Scientist: The target is a viral A-type inclusion protein from Sinomicrobium, possibly just one domain of it: MRYLRLSTLWFTICIALTACNDKPSPETKEYNKLFDEVIAVHDEVMPEMGKLNTLAEALKKQNDTTRNYQGILDSLQLSHKAMMDWMKDFSEKFPYGEFDPKNSEPEELQAKIEILKEEKTEVYEMRDLMQESIAKAEKQLDLR

The starting design is an 89-residue minibinder: GDADIRRIARAAARKLRDALSNPAVSDAQARLLLFQLAEEIYQVFQDDDDDDDDDEFSEAEQRLWYLYRRFMKARKSRRRDDDDDDDDD

This is the structural model for those sequences.
């Protein structure tokens, strides 16, 4: 009786080790590559968030009421909102702890891949908005 | 207001630290936790009263920055341990 229990545990351990060595499927690799690219773009511009506030405060101190000045301030605020909205939207589509590409139905994994392709487009658009608004503000403040 | 944001941010930092210390939590899952925690902090700031000048936009942003930098530092540590094996595919 005891030997049978020990054999079963030993056998289970061997199976688990074999499973740990398996390479991910092509679809799982595609998911991970897209996920990592989207995150890398986010991480590229996340440090610029503090600059948005600094530039907006500097523009406010110029006390300029021209339409160009207001448009630049609005674009800085829009860029901040775009980042926060992106993080909220992404976390709603990819909730913590709810999806594992290695242990998912093929149709769900493919649907998540298509969502990541859309998120890739959106994160690049958010980056471009951020970079353009910063460049406009720096030009207005003569900071280059 | 600010005391609530600080309390929630400290709790978030503990949750993130625990997740980053747990090898069963993948980097991707820890990232999703970070985004969820960042949203929770930002929602408290938005809902609280919205007021105050330079304010609290500043406090919530400082807490989000702290959380983000801790995550990036811890991720670099974990990534360095693994990167020698599989980084350059």
């Amino acid at each position: 009786m005891r030997y049978l229990r020990l054999s079963t545990l030993w056998f289970t351990i061997c199976i688990a080790l074999t499973a740990c060595n398996d390479k991910p499927s092509p679809e799982t690799k595609e998911y991970n590559k897209l996920f990592d690219e989207v995150i890398a773009v986010h991480d590229e511009v996340m440090p610029e968030m503090g600059k948005l506030n600094t530039l907006a405060e500097a523009l406010k101190k110029q006390n300029d009421t021209t339409r160009n000045y207001q448009g630049i301030l609005d674009s800085l605020q829009l860029s901040h909102k775009a980042m926060m909205d992106w993080m909220k939207d992404f976390s709603e589509k990819f909730p913590y702890g709810e999806f594992d590409p290695k242990n998912s139905e093929p149709e769900e994994l493919q649907a998540k891949i298509e969502i990541l392709k859309e998120e890739k487009t959106e994160v690049y658009e958010m980056r471009d908005l951020m970079q353009e608004s910063i460049a406009k503000a720096e030009k207005q403040l003569d900071l280059r | 207001g600010d005391a609530d944001i600080r309390r929630i941010a400290r709790a978030a930092a503990r949750k993130l630290r625990d997740a980053l210390s747990n090898p069963a939590v993948s980097d991707a899952q820890a990232r999703l936790l970070l985004f969820q925690l960042a949203e929770e902090i930002y929602q408290v700031f938005q809902d609280d009263d919205d007021d105050d000048d330079d304010d609290e936009f500043s406090e919530a942003e400082q807490r989000l920055w702290y959380l983000y930098r801790r995550f990036m530092k811890a991720r670099k540590s974990r990534r360095r341990d693994d990167d020698d094996d599989d980084d350059d595919d």

How does it sit?

Colleague: Every structure and binding effect discussed here is computed, not measured. The binder's second helix sets Leu32 and Phe35 against a largely aromatic patch, including the target's Phe35, Trp86, Phe90, Phe94 and Tyr96. Nearby, the binder's Gln29 hydrogen-bonds to a target loop, and its Arg31 pairs with target Asp43. The third helix reaches target Pro47, His80 and Met84.

Scientist: Take Gln29His with Glu61Leu. Gln29 rests on target Tyr96 and hydrogen-bonds to the backbone of Gly97 and Phe99, while Glu61 hydrogen-bonds to target His80. What happens?

Colleague: Predicted binding is sharply reduced, and the binder has no reliable placement. Leucine cannot hydrogen-bond through its side chain, and histidine may not reach the loop as glutamine does, but either could be responsible. The starting sequence remains the working design.

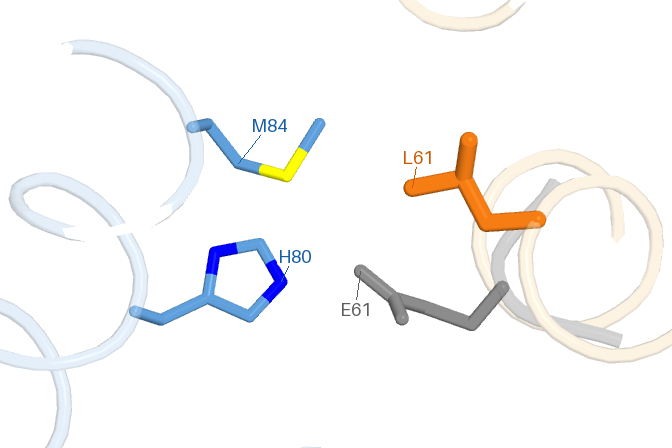
Glu61Leu near target His80 and Met84, with the variant laid onto the earlier pose; in close-ups the old side chain is gray, the new one orange and target residues blue. Throughout, dashed lines are the polar contacts of just the one model drawn; the discussion ignores those that don't recur across predictions.

Scientist: What about Ile8Leu, in the first helix, where isoleucine makes no steady target contact?

Colleague: It is predicted to be neutral and is not kept. Leucine also stays clear of the target, and such a similar side chain probably changes little.

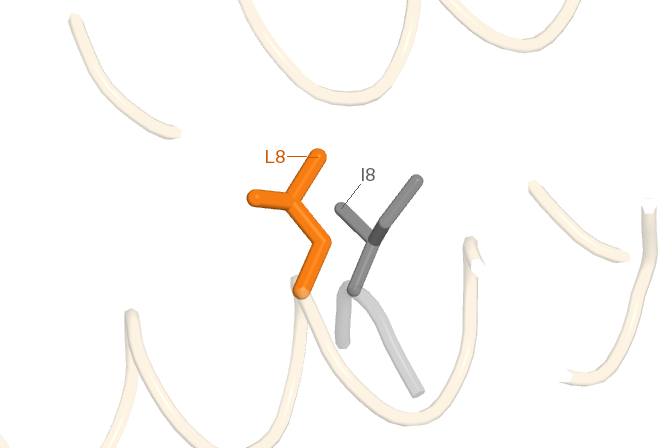
Ile8Leu, with no target residue close enough to draw.

Scientist: In the third helix, Trp65 lies against target Pro47. How does Trp65Tyr fare?

Colleague: Predicted binding is essentially unchanged, so tryptophan stays. Tyrosine meets target Gly50 instead, and binder Phe57 loses touch with target Asn53. In this pose, one large aromatic with a polar group seems able to stand in for another.

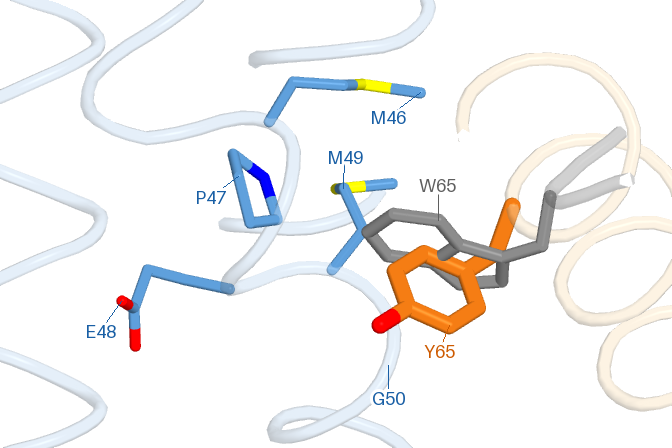
Trp65Tyr beside target Met46, Pro47, Glu48, Met49 and Gly50.

Scientist: Consider Arg31Leu with Phe57Trp. Arg31 touches target Ile39 besides its salt bridge to Asp43, and Phe57 contacts target Asn53 and His80.

Colleague: That design is expected to be a weaker binder. Leucine keeps Ile39 but gives up the salt bridge. Tryptophan adds target Leu52, Ala56 and a hydrogen bond to His80. Those gains may not repay the lost charge pair, though the two effects cannot be separated.

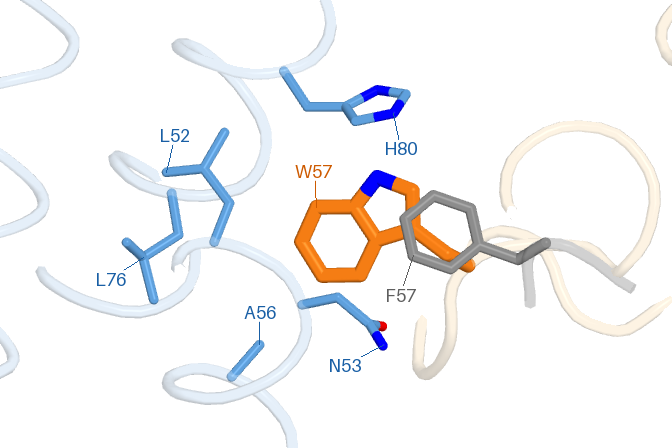
Phe57Trp with target Leu52, Asn53, Ala56, Leu76 and His80.

Scientist: And Leu32Gly with Leu64Tyr? Leu32 nestles among the target's Phe35, Phe90, Phe94 and Tyr96, and Leu64 touches target Met84.

Colleague: It underperforms badly in silico, without a dependable pose. Glycine would empty the aromatic pocket and may loosen the helix, while tyrosine could crowd Met84. Either or both might do the damage.

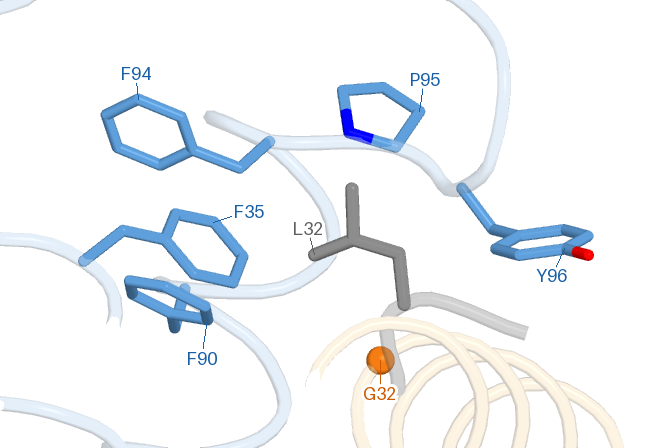
Leu32Gly with target Phe35, Pro95, Phe90, Phe94 and Tyr96.

Scientist: Suppose Arg31Phe comes with Glu61Thr, altering the partners of target Asp43 and His80.

Colleague: The pair is predicted to be neutral and is not adopted. Phenylalanine lies against target Ile39 and Asp43 with no salt bridge. Threonine retains a hydrogen bond to His80 and reaches target Met49, while binder Ala38 gains target Met87. These additions may offset the missing charge.

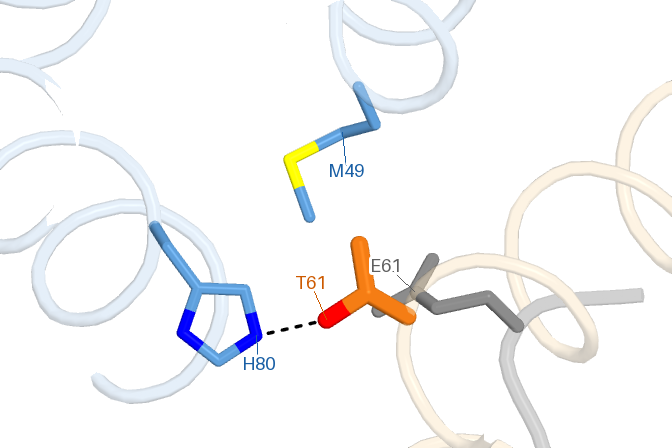
Glu61Thr with target Met49 and His80.

Scientist: What of Ala28Leu with Arg31Tyr? Ala28 sits against the target's Phe35, one helical turn from the arginine that pairs with Asp43.

Colleague: This is expected to be a much weaker binder, and its position on the target is uncertain. Extra bulk at 28 and lost charge at 31 are both plausible causes.

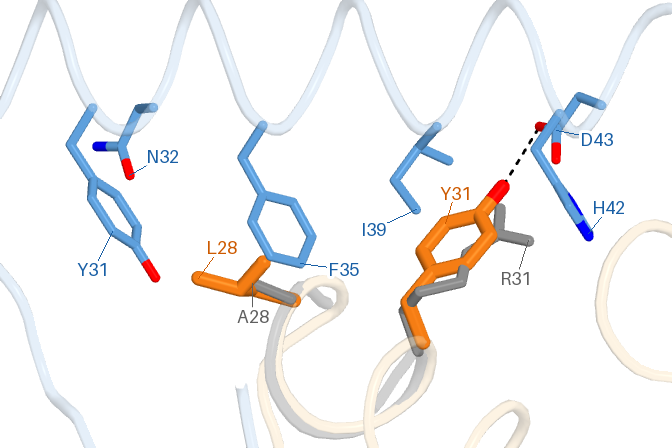
Arg31Tyr and Ala28Leu with the target's Tyr31, Asn32, Phe35, Ile39, His42 and Asp43.

Scientist: Leu34Phe and Asp47Glu both fall in the second helix, where neither original residue steadily touches the target. What do they do?

Colleague: Predicted binding is improved, and this becomes the working design. Phe34 just grazes target His42, Met46 and Met87, while Glu47 makes no steady contact. The pose shifts: binder Arg31 gains a hydrogen bond to His42, Ala38 meets Met87, and Phe57 trades target Asn53 for Met84. Binder Trp65 leaves Pro47, and Tyr68 loses its hydrogen bond to Asp43. The reseating may explain the gain, but neither replacement can be credited alone.

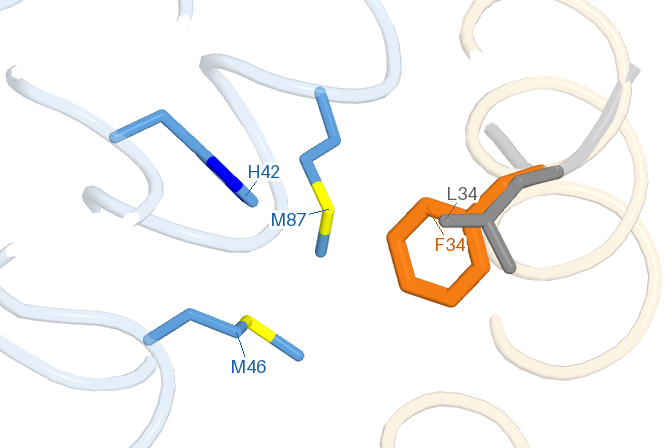
Leu34Phe with target His42, Met46 and Met87.

Scientist: On that background, how does Lys15Glu do? The lysine is in the first helix, with no steady target contact.

Colleague: It is predicted to be deleterious. Glutamate makes no contact either, yet the pose moves, undoing the new links of binder Arg31, Ala38 and Phe57, although others form. Reversing a charge in an already acidic binder might act indirectly; no direct contact explains it.

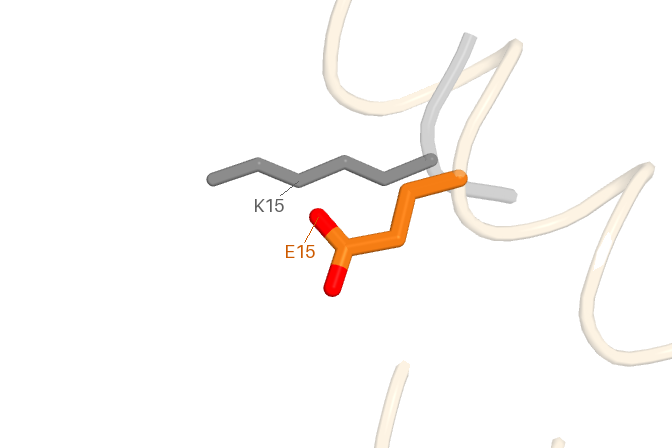
Lys15Glu, with no target residue within drawing range.

Scientist: Binder Glu39 leans on target Lys88 but is also near the like-charged Glu92. What comes of Glu39Ile?

Colleague: Predicted binding is about the same, and glutamate stays. Isoleucine touches Lys88 and target Met87, while binder Ala38 loses Met87. Relief from repulsion may be balanced by losing an acid near the lysine.

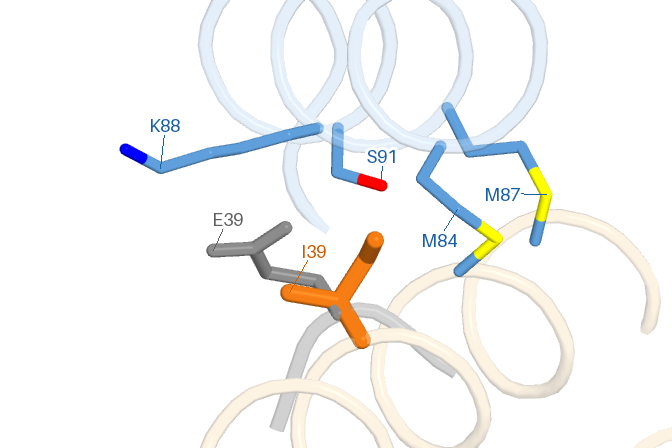
Glu39Ile with target Met84, Met87, Lys88 and Ser91.

Scientist: Trp65 now lies against target Asp43 and Met46. What about Trp65Phe?

Colleague: The design underperforms markedly in silico. Phenylalanine contacts Met46 and Pro47 but not Asp43, and binder Arg31 loses its hydrogen bond to His42. Since tyrosine is tolerated in the starting design, size or a polar group may matter here, though the backgrounds differ.

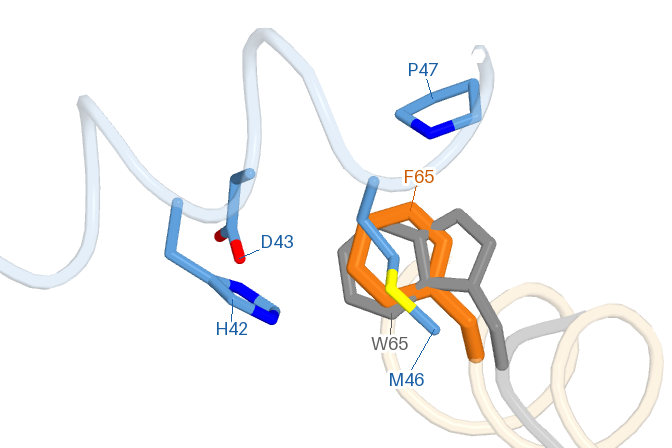
Trp65Phe with target His42, Asp43, Met46 and Pro47.

Scientist: Take Phe35His with Gln36Ile. The binder's Phe35 is surrounded by target Ile39, His42, Trp86, Met87 and Phe90, whereas Gln36 only brushes target Ser91 and Tyr96.

Colleague: Predicted binding is greatly reduced, and no trustworthy pose emerges. A smaller, polar ring probably suits that greasy pocket poorly, although isoleucine may contribute.

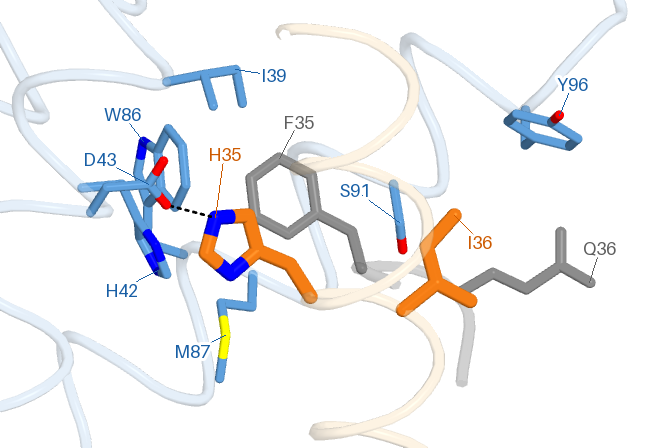
Phe35His and Gln36Ile with target Ile39, His42, Asp43, Trp86, Met87, Ser91 and Tyr96.

Scientist: How about Leu33Ile, where leucine rests on target Tyr96?

Colleague: It is predicted to be strongly deleterious. Isoleucine still reaches Tyr96, but hydrogen bonds disappear from binder Gln29 to the target's Phe99 backbone and from binder Glu61 to target His80. Branching next to the backbone may disturb the helix or its seating.

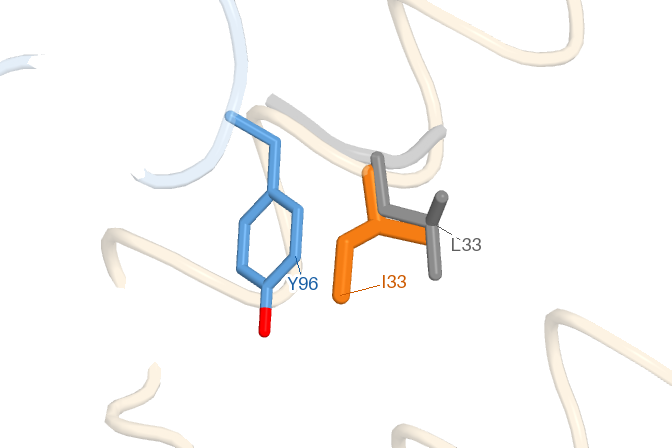
Leu33Ile beside target Tyr96.

Scientist: And Phe35Leu alone, in the pocket that includes target Ile39 and Trp86?

Colleague: That design is expected to be a far weaker binder. Leucine keeps target His42, Met87 and Phe90 but loses Ile39 and Trp86. The binder's Ala38 contact with Met87 and Glu61 hydrogen bond to His80 also go. Hydrophobicity alone appears insufficient; the pocket seems to need phenylalanine's size and shape.

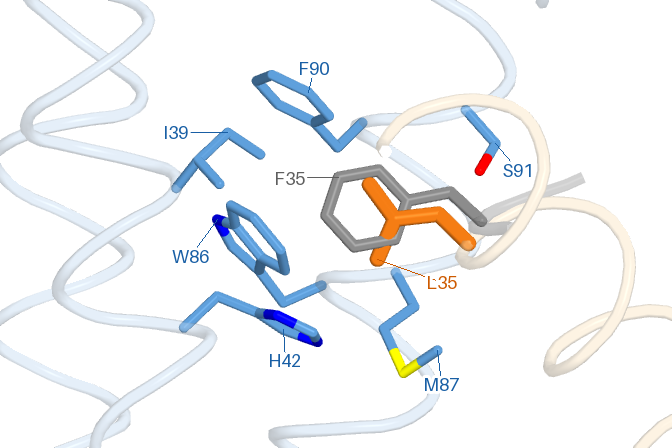
Phe35Leu with target Ile39, His42, Trp86, Met87, Phe90 and Ser91.

Scientist: Glu56, in the third helix, has no steady target contact. What does Glu56Ile do?

Colleague: It outperforms the working design in silico and is carried forward. Isoleucine has no steady contact either, and binder Arg31 loses its hydrogen bond to His42, so contacts do not explain the gain. Removing an acid might reduce repulsion or steady the helix.

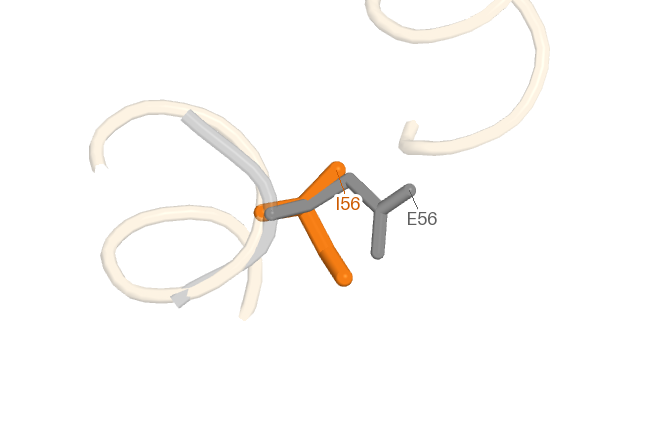
Glu56Ile, with no target residue near enough to show.

Scientist: What about Arg31Phe by itself, with arginine still touching target Ile39 and paired with Asp43?

Colleague: Predicted binding is substantially reduced. Phenylalanine touches both residues but forms no salt bridge, and binder Trp65 loses Asp43, despite added contacts for Phe57 and Glu61. The charge pair probably matters. The neutral result alongside Glu61Thr may reflect compensation or the different background.

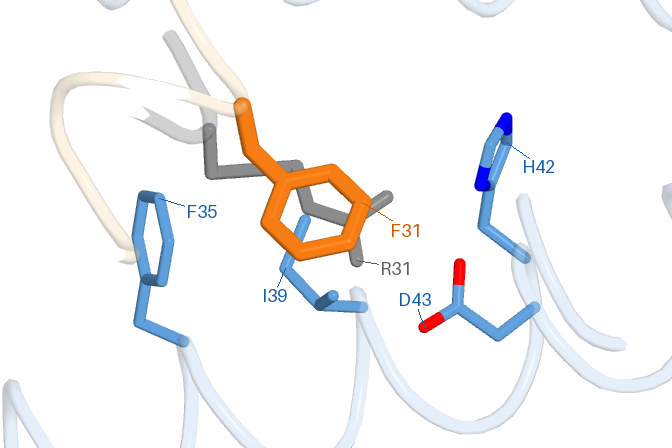
Arg31Phe with the target's Phe35, Ile39, His42 and Asp43.

Scientist: Consider Lys15Glu with Ala28Arg. Lys15 remains off the interface, and Ala28 touches the target's Phe35.

Colleague: Together they are predicted to be deleterious. Arginine keeps that contact, hydrogen-bonds to target Asn32 and forms a salt bridge with Asp36, while Glu15 has no steady partner. Lys15Glu is also unfavorable alone, so arginine need not be at fault.

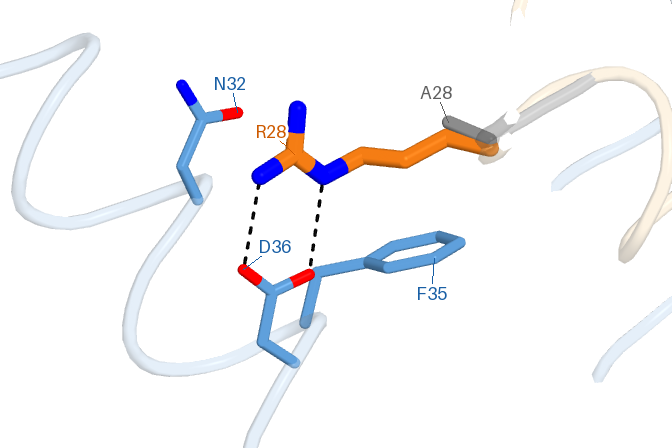
Ala28Arg with target Asn32, Phe35 and Asp36, the old binder laid onto the new pose.

Scientist: Binder Phe57 lies against target His80 and Met84. How does Phe57Ser fare?

Colleague: It underperforms in silico. Serine only skims target Asn53, and neighbors rearrange: binder Leu64 meets Met84, Trp65 moves from Asp43 to Pro47, and Tyr68 hydrogen-bonds to Asp43. These apparently cannot make up for the ring's coverage.

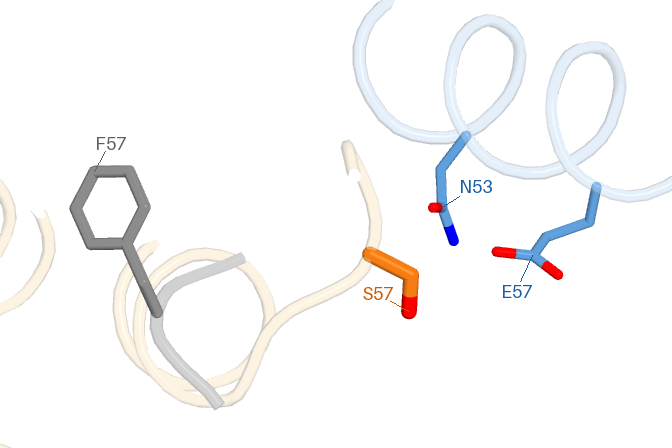
Phe57Ser with target Asn53 and Glu57, the old binder laid onto the new pose.

Scientist: Which design comes out best overall?

Colleague: The one carrying Leu34Phe, Asp47Glu and Glu56Ile: GDADIRRIARAAARKLRDALSNPAVSDAQARLLFFQLAEEIYQVFQEDDDDDDDDIFSEAEQRLWYLYRRFMKARKSRRRDDDDDDDDD

It is expected to be a much stronger binder than the start, and its interface is predicted with confidence.

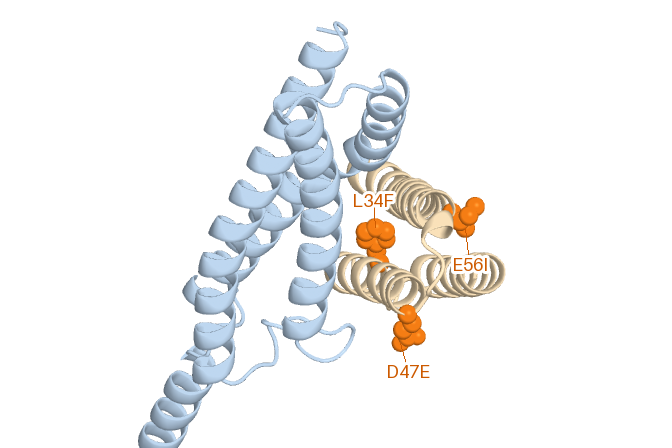
The whole final complex, target pale blue and binder pale orange, with side chains that differ from the start as orange spheres.

Scientist: So what does this target want from a binder?

Colleague: The predictions favor a closely fitted second helix: phenylalanine at binder position 35 against target Trp86 and Phe90, leucine at 33 against Tyr96, and arginine at 31 for Asp43. Leu32 in the aromatic pocket, Gln29 at the loop and a small Ala28 also look worth keeping, though that evidence comes from paired replacements. On the third helix, they favor phenylalanine at 57 over target His80 and Met84, and tryptophan at 65 beside Asp43 and Met46. At the margins, they favor Ile56 and the pairing of Phe34 with Glu47.

They disfavor shrinking the binder's aromatics at 35, 57 and 65, isoleucine at 33, glutamate at 15, and giving up the Asp43 salt bridge without compensation.